Designing a nanobody against durum wheat heat shock protein 70

A helical surface that mixes hydrophobic, polar and charged side chains poses a chemical problem: a binder must cover the oily parts without stranding polar groups away from water. The site considered here, on heat shock protein 70 from Triticum turgidum subsp. durum, is such a surface.

Target sequence, possibly a single domain: MVQEAEEFAEDRKVRDKVDARNKLEACIYSAQPTANGELGDKMDDGDREKVREAAREAIDWLEANPEADKDDYVEKLKQLEDVCSPAFATAYGNSGGGHDDDAEEDNDQDEL

Starting binder, a 112-residue nanobody (VHH): EVQLVESGGGLVQAGGSLRLSCVASGITLGNGFNAWYRQPPGNERDWVATIRGGKPAYADSVKGRFTVSRDNAKNTLYLQMNSLEPEDTATYYCWDWGNLIWGQGTLVTVSS

Predicted starting complex, target first:
């Protein structure tokens, strides 16, 4: 009854924290090999180095903060995404002619 | 609950073909930003192909031989691999940028 509800809520809290950490780690494990590999070769040198630096800083932060909570992981992930997302979009678009704005040839579908 | 599951890997002779599938559960791939990566034995994961809004891009090492596609009705990402070479031997991973989640991988072994 009440014990069962509290146990489920605590399980959800733990799972939410682990999920946030896993997403941060997944993003790092996307960022490093991408910057160091064939997509990175299509990046501007400055963007590539920014991605590498952001990934290293995120790894160092993870090691230094084993007691971090969900919100800390979410904030760190946002910082990493803000560097990675535009760099990867630009690199991806270099074979197709640009970043997201150029890829919107079909017009007026701006619903996210 | 949320997961990407790859399948279709196996042992194949050089010059052969395989088609990999990545079925998404708990999320919708849609017109999102999805990719295939591969990790050769003893090496880091590296980018293979991306599809975003229906537009594909490929690593130079696979261009002309591999085709990425997505079937939104089946919520599945595909990688058609033709003219396989021993250097294509790797574990292939599905990646979704929208939800920051990796699949667990499917092993492809190309023998000479």
């Amino acid at each position: 009854m009440v014990q069962e509800a509290e146990e489920f809520a605590e399980d959800r809290k733990v799972r939410d924290k682990v999920d946030a950490r896993n997403k941060l780690e997944a993003c790092i494990y996307s960022a490093q090999p991408t910057a160091n590999g064939e997509l990175g070769d299509k990046m501007d040198d400055g963007d590539r180095e920014k991605v590498r630096e952001a990934a290293r800083e995120a790894i160092d932060w993870l090691e230094a903060n084993p007691e971090a909570d969900k919100d800390d992981y979410v904030e760190k992930l946002k910082q990493l995404e803000d560097v990675c997302s535009p760099a990867f979009a630009t690199a991806y678009g270099n074979s197709g002619g640009g970043h997201d704005d150029d890829a919107e040839e079909d017009n007026d579908q701006d619903e996210l | 609950e949320v997961q990407l599951v790859e399948s279709g890997g196996g042992l194949v002779q050089a010059g052969g073909s395989l088609r990999l599938s990545c079925v998404a559960s708990g999320i919708t791939l849609g017109n999102g930003f999805n990719a295939w990566y591969r990790q050769p034995p003893g090496n880091e994961r590296d980018w293979v192909a991306t599809i975003r809004g229906g537009k594909p891009a490929y690593a130079d090492s696979v261009k002309g031989r591999f085709t990425v596609s997505r079937d939104n009705a089946k919520n599945t990402l595909y990688l058609q691999m033709n003219s396989l070479e021993p250097e294509d031997t790797a574990t292939y991973y599905c990646w979704d940028w929208g939800n920051l989640i990796w699949g667990q991988g499917t092993l492809v072994t190309v023998s000479s």

Numbering runs sequentially along each chain and follows no antibody scheme. All structures and binding changes here are computational predictions, not observations. Each mutant is made from, and compared with, the best design so far, called the parent. Replacements are always in the binder.

Mutant 1. Do R52H, G98Q and L100K make the binder less effective at binding the target? Result: No, it is predicted to be more effective, and this mutant becomes the parent. In CDR3, K100 keeps the leucine's packing on target K23 and L77, adds C27 and forms a salt bridge with E81. Lysine plausibly suits this spot by offering a hydrocarbon stem with a charged tip. Binder H52 still rests on target Y92 but loses a backbone hydrogen bond, while binder Q98 finds no steady partner. The pose also shifts, so no single replacement can take the credit.

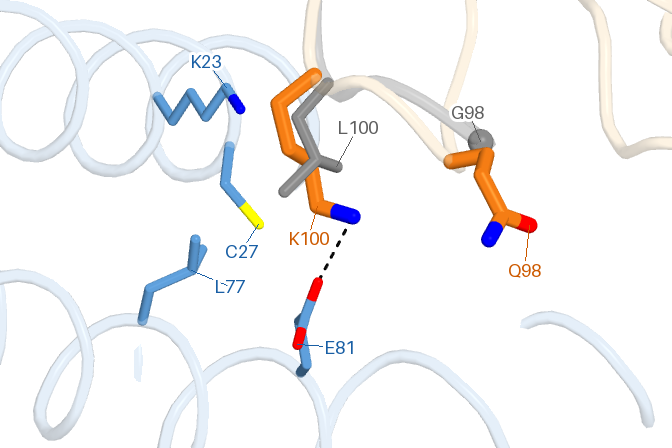
L100K and G98Q near target K23, C27, L77 and E81, with old side chains gray, new ones orange and target residues blue. Throughout, dashed lines are the polar contacts of just the one model drawn; the text goes by what most predictions agree on, which may be fewer bonds.

Mutant 2. Would you rate K55M, A57K and W95Y together as positive, negative or null for affinity? Result: Strongly negative, by prediction. In the parent, A57 of CDR2 lies against target Y92, and W95 of CDR3 covers target A26, C27 and S30. Disturbing either patch could be costly, but the mutant has no reliable modelled pose to show which matters.

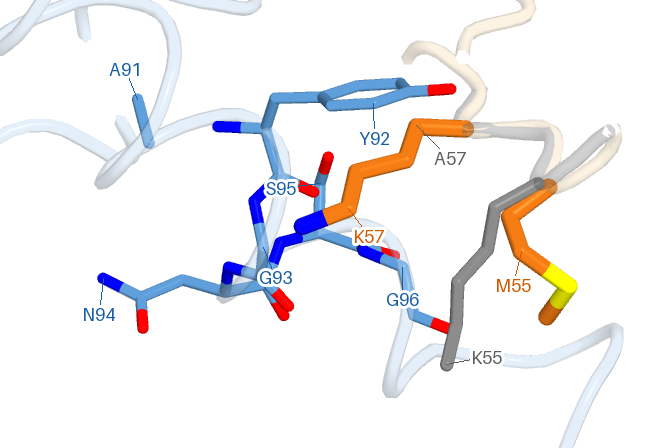
A57K and K55M, laid onto the parent's pose, near target Y92 and S95.

Mutant 3. Imagine a binder that differs from the parent only by F33W. How would its affinity compare? Result: Its predicted affinity is higher, and it becomes the parent. F33, in CDR1, contacts target F88, whereas tryptophan reaches both F88 and S85. The pose shifts, and binder W97 also meets target S85. This lone replacement earns the credit, probably because the larger ring covers more of the helix.

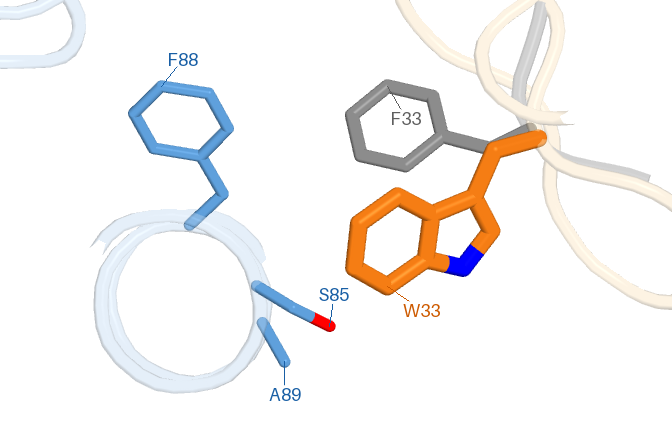
F33W beside target S85, F88 and A89.

Mutant 4. Is the effect of T50V and A59S on affinity positive, negative or null? Result: Negative, as computed. In CDR2, V50 still touches target Y92 but lacks the hydroxyl that hydrogen-bonds to it. Binder S59 sits against target E38, as alanine does. The missing hydroxyl may contribute, but the two replacements cannot be separated.

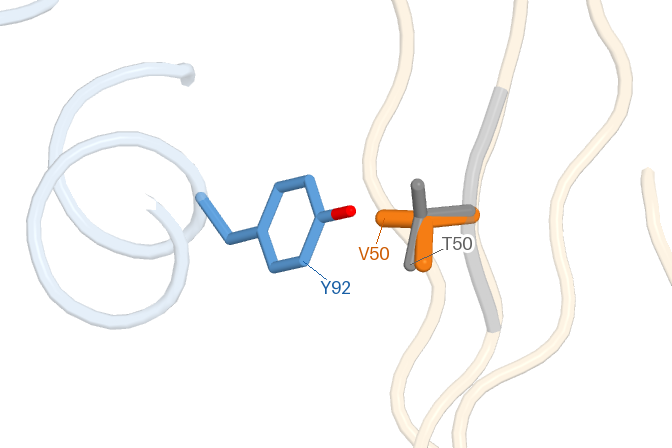
T50V beside target Y92.

Mutant 5. Do W33F, K55I and K100L render the binder less effective? Result: Yes, predicted binding is far weaker. No trustworthy pose emerges. Two replacements undo earlier changes, removing the larger ring over target S85 and F88 and the charge paired with target E81. Binder K55, which in the parent leans on target H99, is lost too.

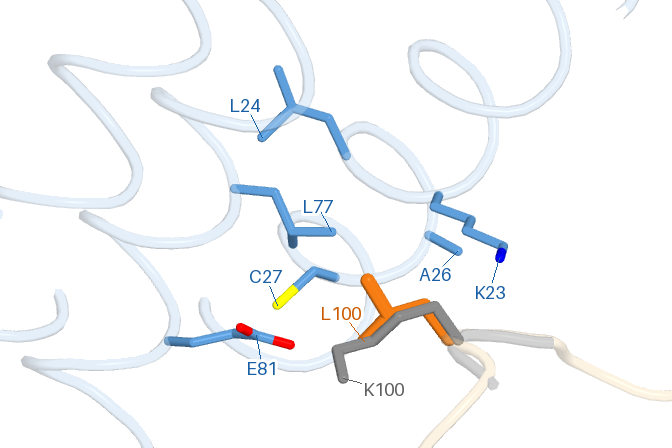
K100L, laid onto the parent's pose, near target K23, C27, L77 and E81.

Mutant 6. How would you rate T50E with P56T: positive, negative or null? Result: Sharply negative for predicted affinity. Binder P56 only grazes target G97, while T50 is hydrogen-bonded to target Y92. A carboxylate may be costly to bury there, and losing proline may loosen CDR2, but the mutant cannot be placed with confidence.

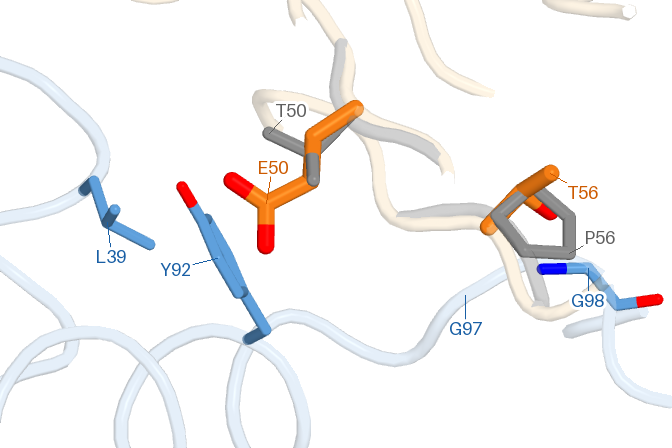
T50E and P56T, laid onto the parent's pose, near target L39, Y92 and G97.

Mutant 7. Suppose the parent acquires only A57T and W97R. How would affinity compare? Result: It is predicted to be much lower. In the parent, W97 of CDR3 spans target C27, E81, S85 and F88. Arginine probably cannot replace that broad ring, even with a glutamate nearby. The pose is uncertain, and A57T, beside target Y92, may share the blame.

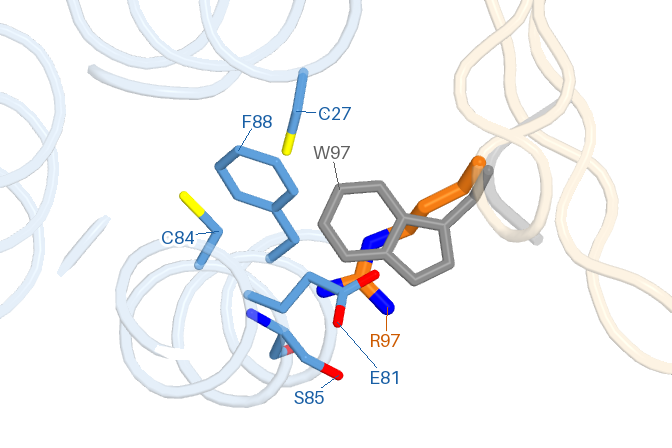
W97R, laid onto the parent's pose, near target C27, E81, S85 and F88.

Mutant 8. Is the effect of K55R and N99S positive, negative or null? Result: Strongly negative in the model. Binder position 55 trades its contact with target H99 for a glancing one with Y92, and binder position 99 hardly reaches target K23 either way. Elsewhere, binder H52 gains contact with target Y92, but binder W47 loses its packing on that ring, T50 its hydrogen bond, and D46 its contact with target G37. Conservative replacements can apparently unsettle distant contacts.

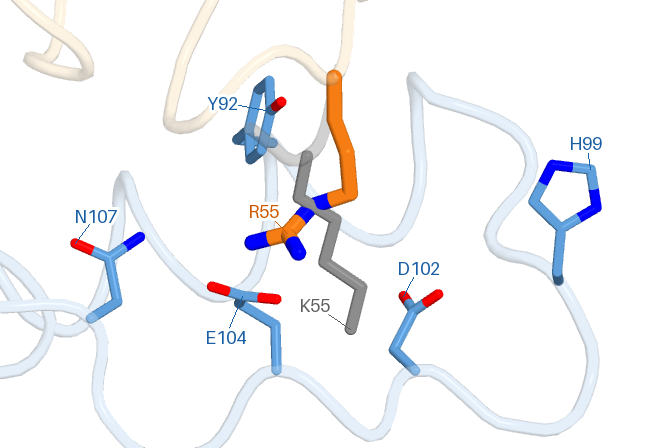
K55R near target Y92, H99 and D102.

Mutant 9. Do A57V and Y58F leave the binder less effective? Result: Yes, it is predicted to bind less well. V57 touches target S95 as well as Y92, but binder position 58 loses its faint contact with S95, and framework K63 loses its hydrogen bond to that residue's backbone. The added packing seems not to repay these losses.

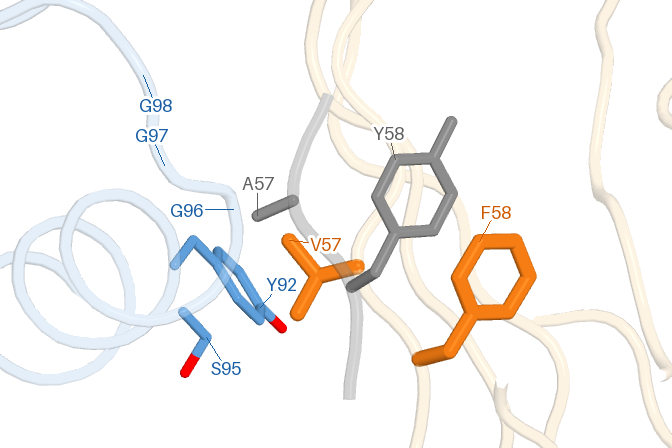
A57V and Y58F near target Y92, S95 and G96.

Mutant 10. Would you call K55I, A57Q and K100L positive, negative or null for affinity? Result: Heavily negative, as computed. There is no dependable pose to inspect. As in mutant 5, leucine cannot keep the salt bridge to target E81, but both mutants also carry K55I, and this one places a polar amide near target Y92.

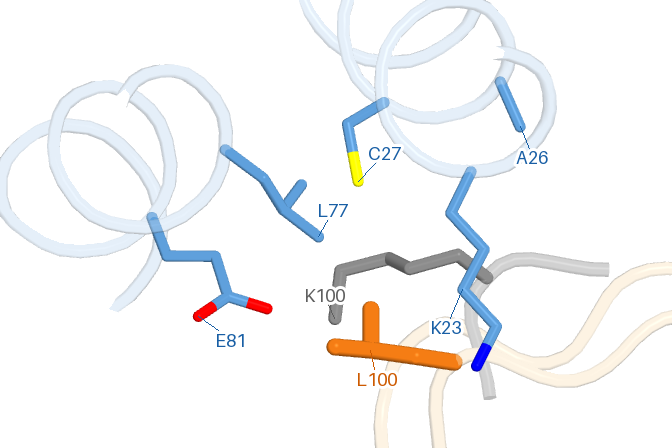
K100L near target K23, C27, L77 and E81.

Mutant 11. Picture the parent with just T50D and A57V. How would its affinity compare? Result: Far lower affinity is predicted. Both positions face target Y92 in the parent, and the mutant finds no convincing pose. Since mutant 9 keeps a pose with V57, the charge at binder position 50 is the likelier culprit.

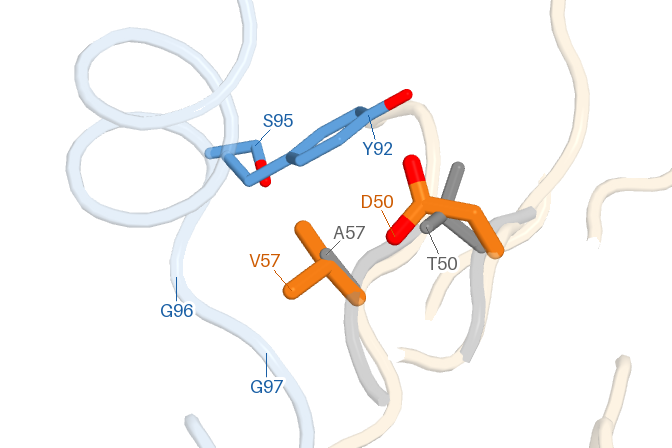
T50D and A57V, laid onto the parent's pose, near target Y92 and S95.

Mutant 12. Is the effect of T50R and Y58N positive, negative or null? Result: Negative, by a wide predicted margin. The binder's placement is unresolved. Its Y58 only brushes target S95 in the parent, so suspicion falls on the long, charged arginine replacing a compact threonine against target Y92.

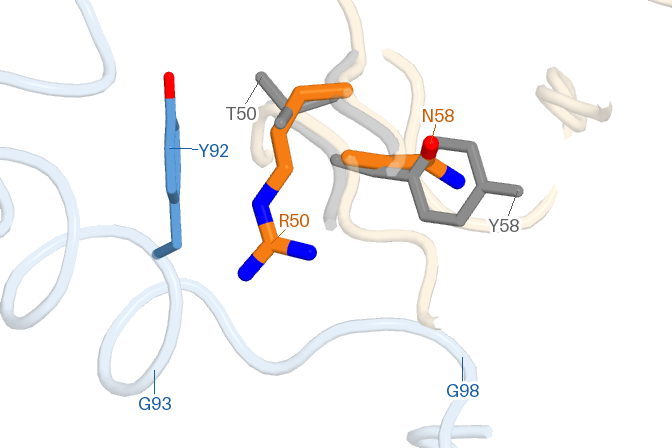
T50R and Y58N, laid onto the parent's pose, near target Y92, G93 and G98.

Mutant 13. Do W33F and A59N make the binder less effective? Result: Yes, much less effective in the prediction. No clear pose is found. W33F reverses the gain of mutant 3 at target S85 and F88, and asparagine may crowd target E38, where the small A59 fits.

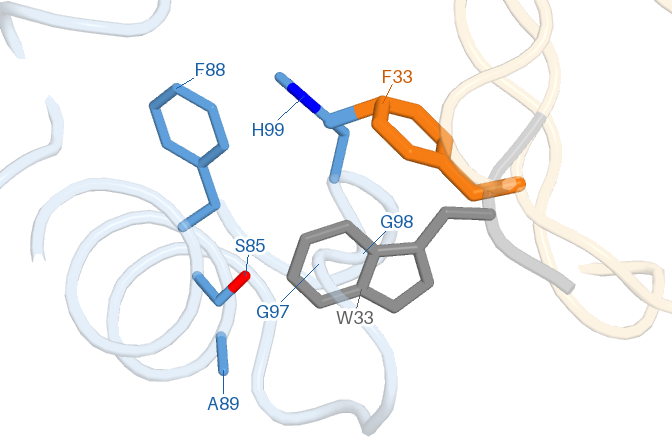
W33F near target S85, F88 and A89.

Mutant 14. How would you rate Y58H: positive, negative or null? Result: Most likely null for predicted affinity, so the parent stays. The marginal contact with target S95 disappears, as does the hydrogen bond from binder T50 to target Y92. Losing that bond alone therefore seems insufficient to explain the setbacks at position 50.

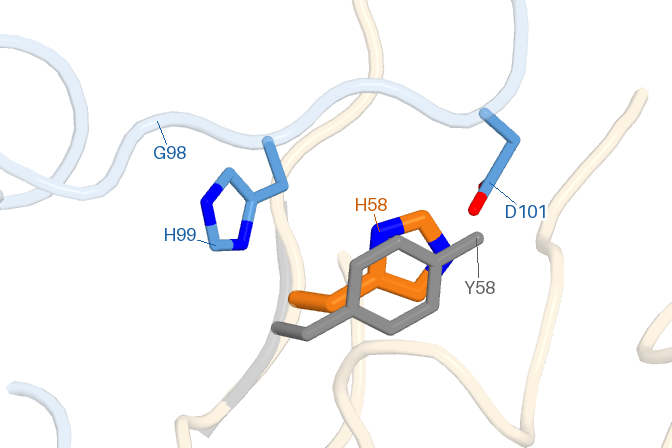
Y58H near target G98, H99 and D101.

Mutant 15. Imagine the parent altered only by K55Y, P56S and Y58L. How would affinity compare? Result: Modelled affinity is much lower. The pose shifts: binder Y55 only skims target Y92, L58 skims target K42, and S56 has no steady partner. Binder H52 gains target Y92, but framework W47 loses it, and framework D46 lets go of target G37 and E38. Remodelling CDR2 may pull the framework out of position.

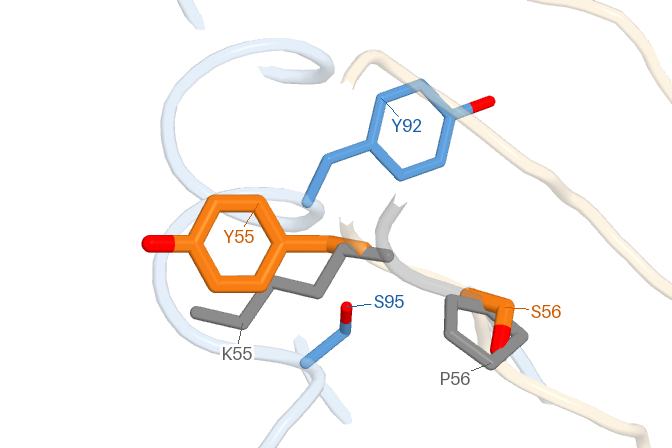
K55Y and P56S near target Y92 and S95, with the parent laid onto the new pose.

Mutant 16. Is the effect of N34L and A57F positive, negative or null? Result: Strongly positive, by prediction, and this mutant becomes the parent. F57 meets target Y92 as alanine does, but offers an aromatic ring in place of a methyl group. Binder position 34 has no steady target contact before or after, though leucine might improve the binder's internal packing. Binder E44 now touches target P33, and binder W95 hydrogen-bonds to target S30. Ring-to-ring packing is a plausible explanation, but neither replacement is tested alone.

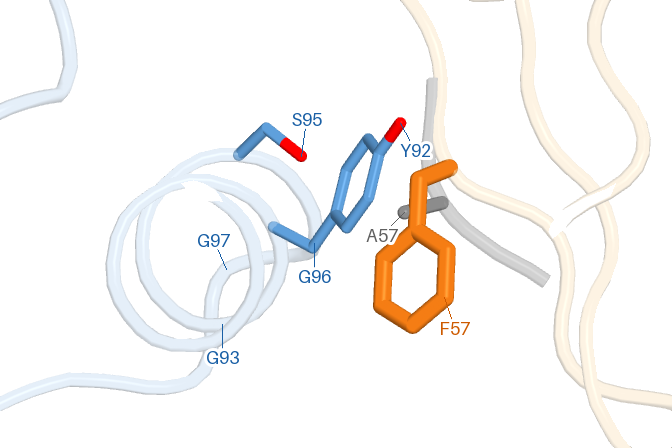
A57F near target Y92, G93 and S95.

Mutant 17. Do T50L and F57Y render the binder less effective? Result: Yes, far less effective, as computed. Both new side chains still contact target Y92, but the hydrogen bond from position 50 is gone, binder W47 loses that ring, and binder E44 loses target P33. Leucine's bulk or tyrosine's added hydroxyl may disturb a close fit.

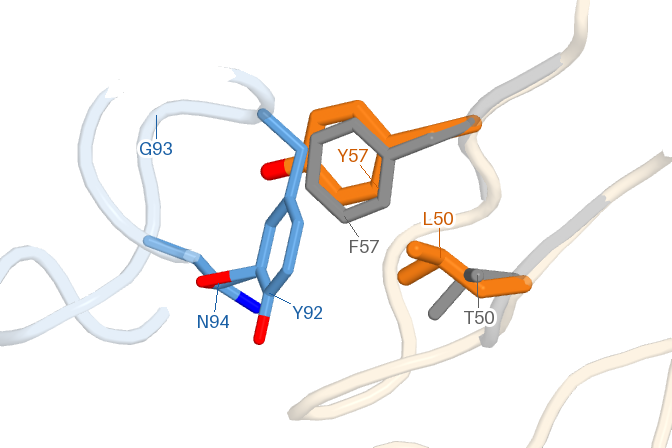
F57Y and T50L near target Y92, G93 and N94, with the parent laid onto the new pose.

The best design is mutant 16, which carries F33W, N34L, R52H, A57F, G98Q and L100K. Its interface is modelled with confidence, and it is predicted to bind far better than the starting nanobody.

Final sequence: EVQLVESGGGLVQAGGSLRLSCVASGITLGNGWLAWYRQPPGNERDWVATIHGGKPFYADSVKGRFTVSRDNAKNTLYLQMNSLEPEDTATYYCWDWQNKIWGQGTLVTVSS

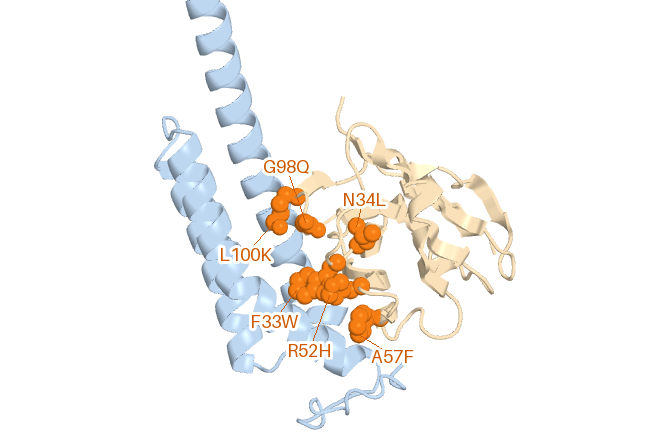
The final complex, with the target pale blue, the binder pale orange and side chains that differ from the start as orange spheres.

What does this target want from a binder? The predictions favor broad aromatic side chains along its helices: binder W33 and W97 around target F88, and binder W95 and W102 over target A26 and S30. Of these, only W33 is supported by a lone replacement. Around target Y92, they favor binder W47, a phenylalanine at 57 and a compact, uncharged threonine at 50. Lysine at binder position 100 supplies both packing and a partner for target E81. The framework adds polar contacts that no mutant tests directly, with Y37 bonding to target T34, D60 and S61 to target E38, and D60 to target K42.

The predictions disfavor charge or bulk at binder position 50, the loss of W33, W95, W97 or K100, and changes to K55, P56 or A59, although these warnings rest mostly on combined replacements. Binder position 58 tolerates histidine. Overall, they favor adding coverage of the helices while leaving the framework's contacts in place.